# Sequence changes in a minibinder against an XRE family regulator

The target was an XRE family transcriptional regulator from Comamonadaceae.

Target sequence: MSAQQELCPICGEGHVTASVQMVEYEYKGHKAELPSHYQQCDTCTSDFAGMAESKLNKRIVMAFRKQVDGLLTGDEITALRKQYQLTQAQAAKLFGGGPVAFSKYENDDVAQSEAMDTLLRLVRRSPAAFCALVEEKGLQAEIAKPQAPLRSMSKVVSITAVRSEVGSPDPSYNPREFRRHSFSHGAVLCLQ

Starting binder sequence: QIISTREIEYQGNPVTLYTIYIDEDGNEYILGYYYDEDDNDYEAMLFRRRKKKNKPFIFNFDDI

The two are predicted to dock like this:
């Protein structure tokens, strides 16, 4: 007896089975194979995206559209927020958008405006811009306070990084570890 | 344009189905609206009713 099989909402006789299919999707002339999650009836063969599948599929498409539009994806926004050790509430206070905006951006439920995206990209690239914004908003006591320092993370040796960033020979590709450039975390705390 | 409307239940939620398009192969494309209490708004699902190979089917039912 299979657990959790629901009756088909279309025919009322068969049972639906969850599945995923790679589907070619095109947006603004860019094509990609995206997973499409769905249910299919074993009797009438109708297929549909239920409530959970619909949310997931919308998020998958949104993330791709953001990439095509040159916007940060939800995962990239999450990484930026954590780079500066911000909660979503703190990010909303600092960057704007309202109390639930960063939850929606990070889940790929909505696309941030071009202006918001530009601000986030500027802050991602410039710790000085981050600190200036914190000061402008008067959030130094809430945000710039040191929390857990990032000392346990390795430091980047600046001499080597400057010289070999382009000519880094890498015969082994590591698809699992997709690191952003070393222009990142350790320099981001605002110490006045 | 709505072609037809139908009420069903899915996962404990009443859902209103609107058939909005029928392609060249006879597949029906259907939007299902339900009220999402977390969003306090109606949300949509997409259904596709595939055409059965078994004919004739429903064609002589006058109750429609």
């Amino acid at each position: 007896m299979s657990a959790q099989q629901e009756l088909c909402p279309i025919c009322g006789e068969g049972h639906v089975t969850a599945s995923v299919q790679m589907v070619e999707y095109e947006y603004k002339g860019h094509k990609a194979e995206l997973p499409s999650h769905y249910q299919q009836c074993d009797t009438c063969t109708s297929d549909f995206a239920g409530m959970a599948e619909s949310k997931l599929n919308k998020r998958i498409v949104m993330a791709f559209r953001k990439q095509v539009d040159g916007l940060l994806t939800g995962d990239e926004i999450t990484a930026l927020r954590k780079q500066y050790q911000l909660t979503q509430a703190q990010a909303a206070k600092l960057f704007g958008g309202g109390p639930v905006a960063f939850s929606k951006y990070e889940n790929d439920d909505v696309a941030q405006s071009e202006a918001m995206d530009t601000l986030l990209r500027l802050v991602r690239r410039s710790p000085a811009a981050f600190c200036a914004l914190v000061e402008e908003k008067g959030l130094q006591a809430e945000i710039a306070k040191p929390q857990a320092p990032l000392r346990s993370m390795s430091k980047v040796v600046s001499i080597t990084a400057v010289r070999s960033e382009v000519g880094s020979p890498d015969p082994s590709y590591n698809p699992r570890e997709f690191r952003r450039h070393s222009f990142s975390h350790g320099a981001v705390l605002c110490l006045q | 344009q709505i072609i037809s409307t139908r009420e069903i239940e899915y996962q404990g939620n009443p859902v209103t189905l609107y058939t909005i398009y029928i392609d060249e192969d006879g597949n029906e494309y259907i939007l299902g609206y339900y009220y999402d209490e977390d969003d306090n708004d109606y949300e949509a699902m997409l259904f596709r009713r595939r055409k059965k190979k078994n004919k004739p089917f429903i064609f002589n039912f006058d109750d429609i």

All structures and outcomes below are computational predictions and were not tested experimentally.

## Y10F/Q11F

Variant Y10F/Q11F had about the same predicted affinity as the starting binder, which remained the template, the best design so far. Binder F10 kept the tyrosine's packing against target P9 and F48 and added G50, while F11 lay against target E6 as the glutamine had. The hydroxyl at position 10 thus appeared dispensable in this setting.

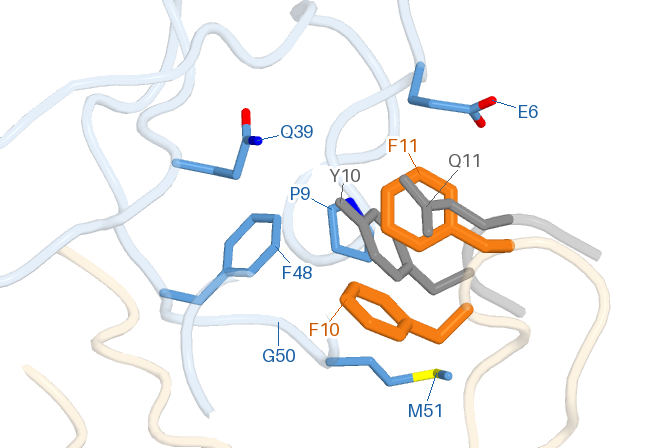
Y10F/Q11F near target E6, P9, F48 and G50, with old side chains in gray, new ones in orange and target residues in blue. The close-ups each come from a single predicted structure, whose polar contacts are dashed; a bond that most other predictions lack is treated as absent in the text.

## Q11F/Y34R/F47P

The Q11F/Y34R/F47P form was predicted to grip the target far less tightly and was discarded. In the template, binder Y34 rested on target M51, and binder F47 on target I10 and F48. The variant could not be placed reliably, so its contacts were unknown. Losing two aromatic rings was a plausible cause, as was putting proline, which lacks a backbone NH, into an interface strand.

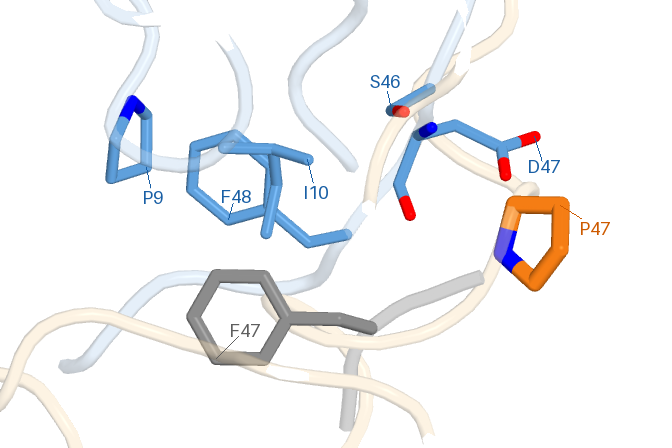
F47P laid onto the template's pose, beside target P9, I10 and F48.

## R50N/N60D

For R50N/N60D, the prediction was better binding, and this variant became the template. In the binder's loop, R50 had formed a salt bridge with target D47, which the shorter, neutral N50 replaced with a hydrogen bond. Binder position 60, previously without a stable contact, now grazed target Y25. The unchanged binder F57 also gained packing against target Y38, D47 and F48, suggesting that the benefit came partly from a better-seated tail.

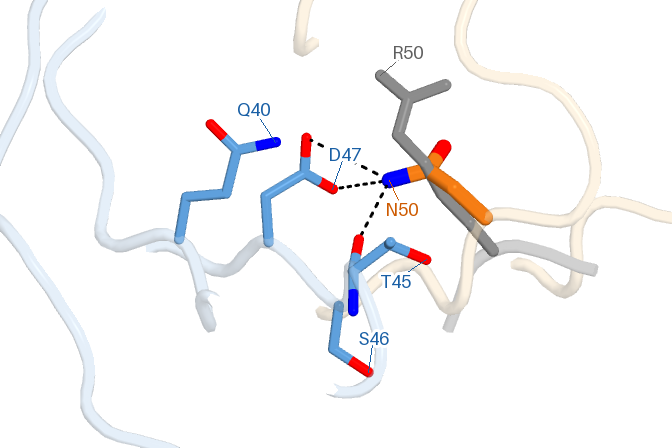
R50N beside target T45, S46 and D47.

## M45R/F59E

Variant M45R/F59E showed a loss of predicted affinity and was not kept. Binder M45 had covered target G50 and M51, and binder F59 a largely nonpolar target patch including V23, Y25, L34, P35 and V61. Both new residues hydrogen-bonded to target S54, and E59 also to N57, but most of that patch was vacated. The backbone bond between binder L46 and target A49 disappeared too. The polar contacts probably failed to repay these losses.

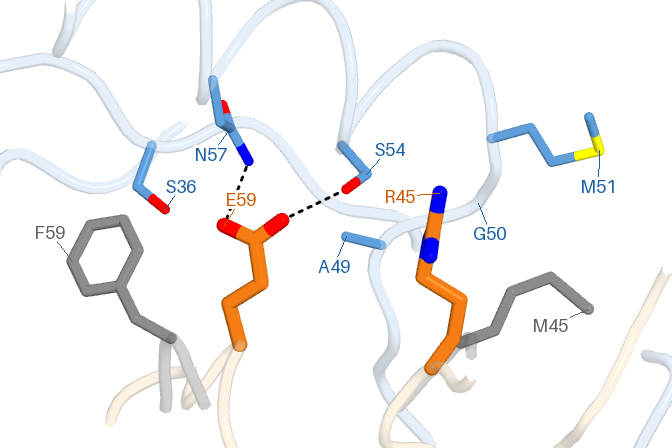
M45R/F59E near target G50, M51, S54 and N57, with the template laid onto the variant's pose.

## N13V/A44T

The N13V/A44T form gripped the target more tightly in the prediction and became the template. Binder V13 met target M51 as the asparagine had, but offered a nonpolar surface better suited to methionine. Binder A44 had only brushed target S54, whereas T44 accepted a backbone hydrogen bond from target K58. Both new residues are β-branched and lay in strands, so they may also have steadied the binder's sheet.

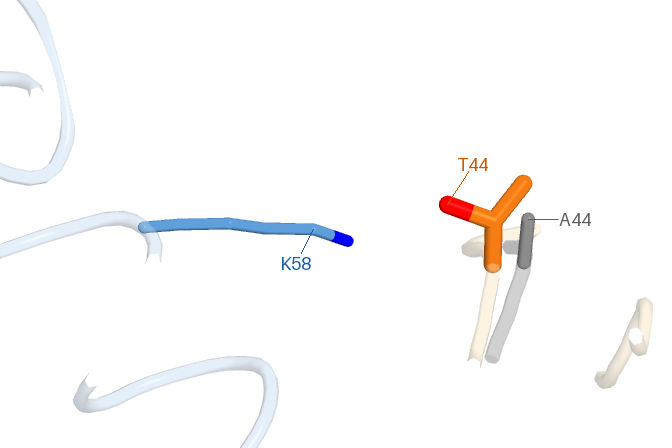
A44T beside target K58.

## L46Y/K53P/F59P

For L46Y/K53P/F59P, computed binding was far worse, and the template was retained. Binder Y46 preserved the backbone bond to target A49. However, P53 gave up the lysine's salt bridge with target D47, and P59 held none of the phenylalanine's contacts around target Y25, N57 and V61. Releasing both loop attachments together probably contributed, although no single change could be blamed.

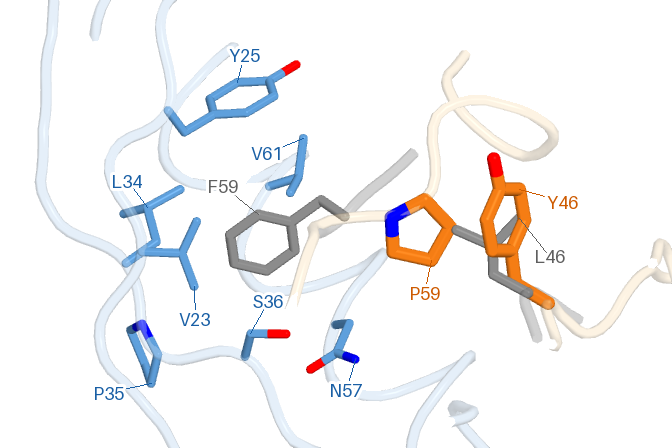
F59P and L46Y, shown with target V23, Y25, N57 and V61.

## D39G/L46Y/F47M

Variant D39G/L46Y/F47M lost predicted affinity and was set aside. Binder M47 still lay against target I10 and F48, and Y46 kept its backbone pairing. G39 lost the aspartate's marginal contact with target K55, and binder D36 lost its salt bridge to the same lysine. Weaker charge pairing, or a flexible methionine in place of a flat ring, could have accounted for the decline.

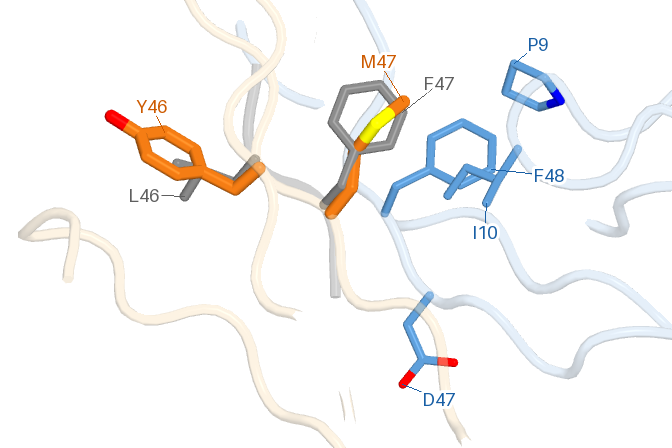
F47M and L46Y near target I10, D47 and F48.

## Y10F/Y34K/F59Y

The Y10F/Y34K/F59Y form was expected to hold the target far less tightly and was dropped. No reliable complex emerged to compare with the template, where binder Y10 and Y34 both touched target M51 and binder F59 covered the patch around target Y25. Y10F had been tolerated earlier, which shifted suspicion to the other changes. A positive residue at position 34 had now twice accompanied an unresolved complex, though never as the only change.

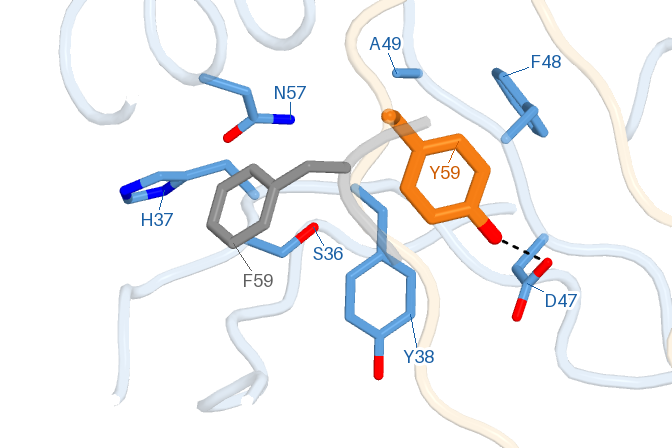
F59Y with target S36, Y38, F48 and N57.

## R49K/I58L/F59P

For R49K/I58L/F59P, modelled binding was better, and all three changes entered the template. Binder K49 kept the arginine's packing on target I10, and L58, like the isoleucine, only skimmed the target. P59 covered fewer residues than phenylalanine but, unlike in L46Y/K53P/F59P, stayed against target Y25, N57 and V61. Binder D60 gained packing and a hydrogen bond with target Y25, and binder Y10 reached target G50. Proline's rigidity may have helped organize the tail, but its effect apparently depended on the surrounding sequence.

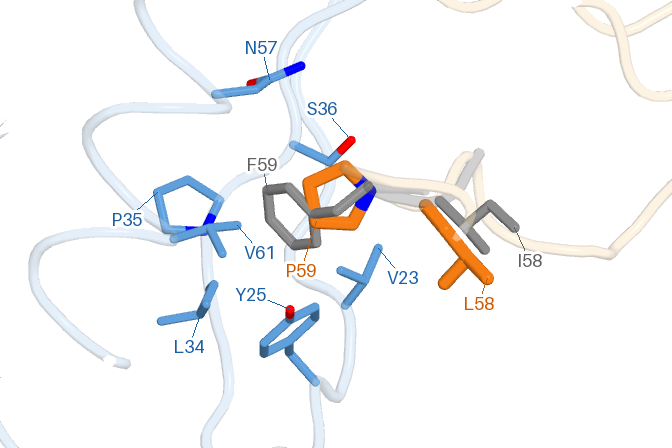
F59P and I58L near target Y25, S36, N57 and V61.

## Y10N/E43S

Variant Y10N/E43S showed a large loss of predicted affinity and was rejected. Binder Y10 had spanned target P9, F48, G50 and M51, whereas the small, polar N10 made only a hydrogen bond to the M51 backbone. Binder S43 reduced a salt bridge with target K58 to a hydrogen bond, and binder T44 lost a bond to that lysine. A new salt bridge from binder D38 to target K55 evidently did not offset the missing ring and looser hold on K58.

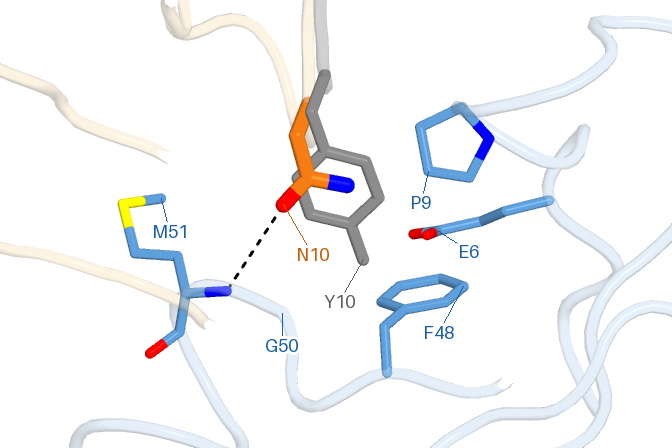
Y10N beside target P9, F48, G50 and M51.

## D41E/L46Y/K53P

The D41E/L46Y/K53P form was predicted to grip about as tightly as the template, which stayed in place. Binder position 41 had no stable contact with either side chain. Position 46 bonded to target A49 through its backbone, which tyrosine could do as well as leucine. In this template, binder K53 only grazed target T45 and no longer bridged to D47, which may explain why proline could now be accommodated.

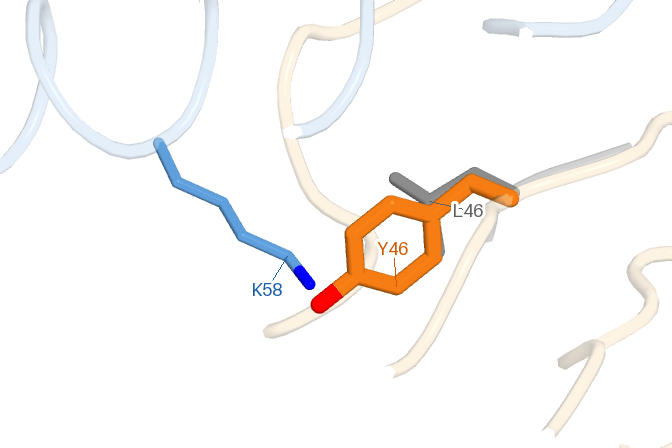
L46Y, shown with target K58.

## M45V/P59A

For M45V/P59A, the prediction was far worse binding, and neither change was kept. The variant had no dependable bound structure. In the template, binder M45 lay over target G50 and M51, and binder P59 against target Y25, N57 and V61. Valine may have lacked methionine's reach, and alanine proline's surface and stiffness, but these possibilities could not be separated.

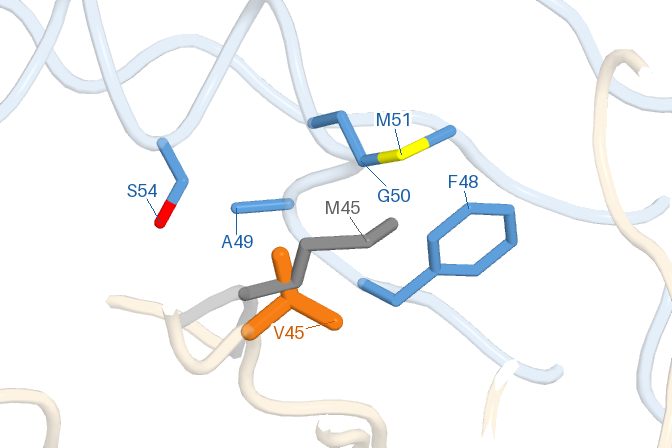
M45V near target G50, M51 and S54.

## E9R/F47W/F57Y

Variant E9R/F47W/F57Y lost much of its predicted affinity and was not carried forward. Binder R9 gave up only a faint contact with target P9, and W47 kept the packing on target I10 and F48 while adding P9 and a bond to the A49 backbone. In contrast, binder Y57 left the phenylalanine's seat on target Y38, D47, F48 and A49, retaining only glancing contacts, and binder D39 came near the like-charged target D109. The added hydroxyl or the bulkier tryptophan may have displaced the tail.

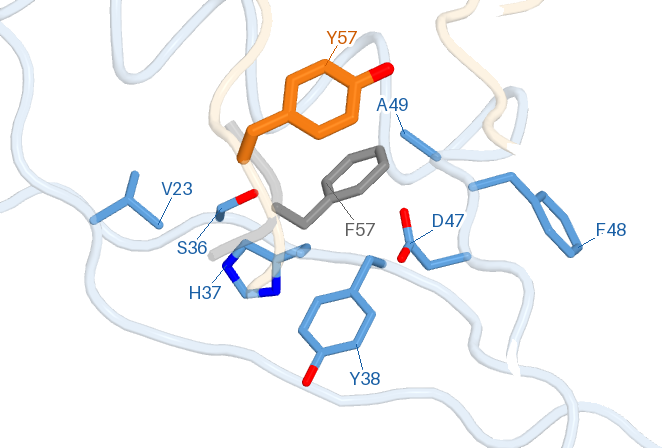
F57Y with target S36, Y38, D47, F48 and A49.

## N50R/P59F/D60F

The N50R/P59F/D60F form had a far weaker computed grip and was discarded. Binder R50 regained its salt bridge to target D47. F59 moved from the proline's site onto target Y38, D47, F48 and A49, while binder F57 lost its packing on the first three. Binder F60 lay against target K58, V61 and R65 but forfeited the aspartate's hydrogen bond to Y25 and salt bridge to R65. The tail appeared to have shifted into a less favorable register despite its new contacts.

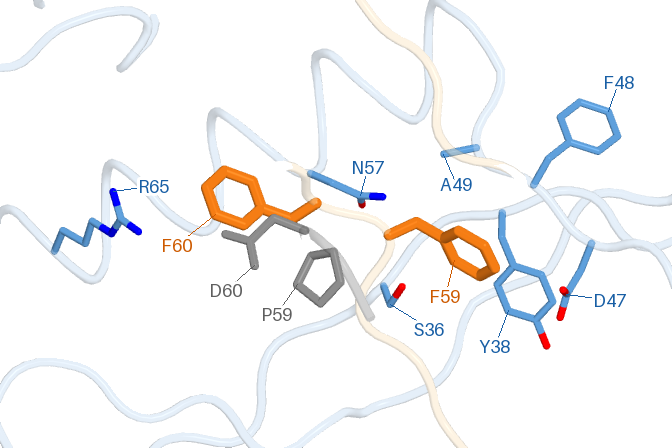
P59F and D60F near target Y38, F48, N57 and R65.

## L17F/N50G

For L17F/N50G, predicted binding was far worse, and the template stood. Binder F17 pressed on target I10, which leucine had scarcely reached. G50 kept a backbone bond to target T45 but lost the asparagine's side-chain bonds to T45 and D47. Binder R6, Y10 and D60 also lost packing on target I10, M51 and Y25, respectively. A slacker loop, crowding by the new ring, or both may have been responsible.

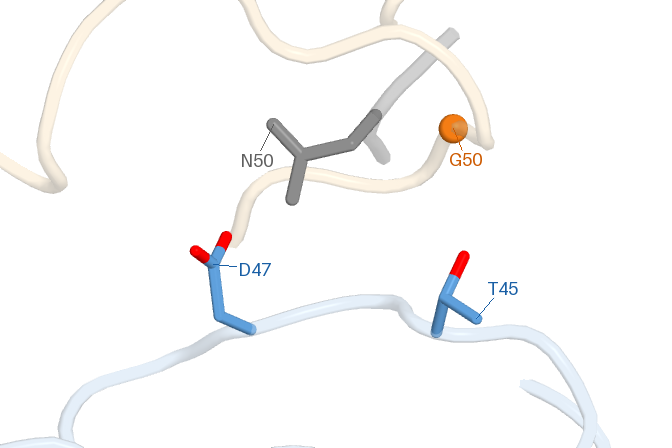
N50G beside target T45 and D47.

## Combined changes: N13V/A44T/R49K/R50N/I58L/F59P/N60D

The best design overall combined R50N/N60D, N13V/A44T and R49K/I58L/F59P. It was predicted to bind far better than the starting binder, with a confidently modelled interface.

Final binder sequence: QIISTREIEYQGVPVTLYTIYIDEDGNEYILGYYYDEDDNDYETMLFRKNKKKNKPFLPDFDDI

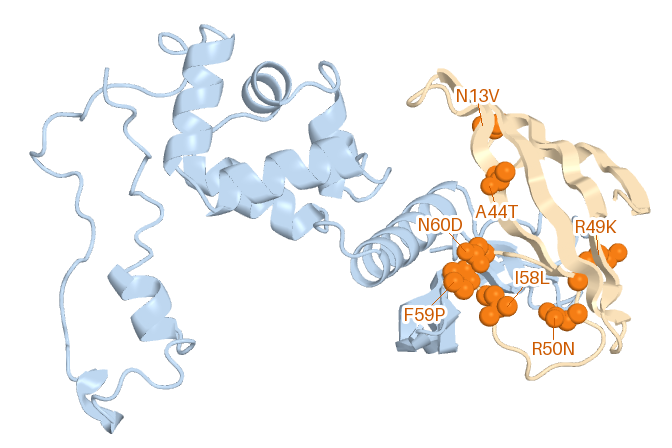
The whole final complex, with the target in pale blue, the binder in pale orange and side chains that differ from the start as orange spheres.

The predictions favored a binder strand paired with target A49 and D47 through the backbones of positions 46 and 48, flanked by nonpolar packing. That packing came from aromatic rings at binder positions 10, 34 and 47, methionine at 45 and valine at 13, which together covered target P9, I10, F48, G50 and M51. Acidic binder residues at 36, 39, 43, 60 and 62 complemented K55, K58 and R65 on the target's helix.

In the binder's tail, the favored arrangement had asparagine at 50 bonding to target T45 and D47, phenylalanine at 57 seated on target Y38 and F48, and a nonpolar residue at 59 against target Y25 and V61. Proline served there in the design that also carried K49 and L58.

Because the changes came in groups, individual preferences remained inferences. With that caveat, the predictions argued against charged residues at binder positions 34, 45 and 59, small side chains at 10 and 45, proline within the pairing strand, glycine at 50, and added bulk that drew F57 from its seat.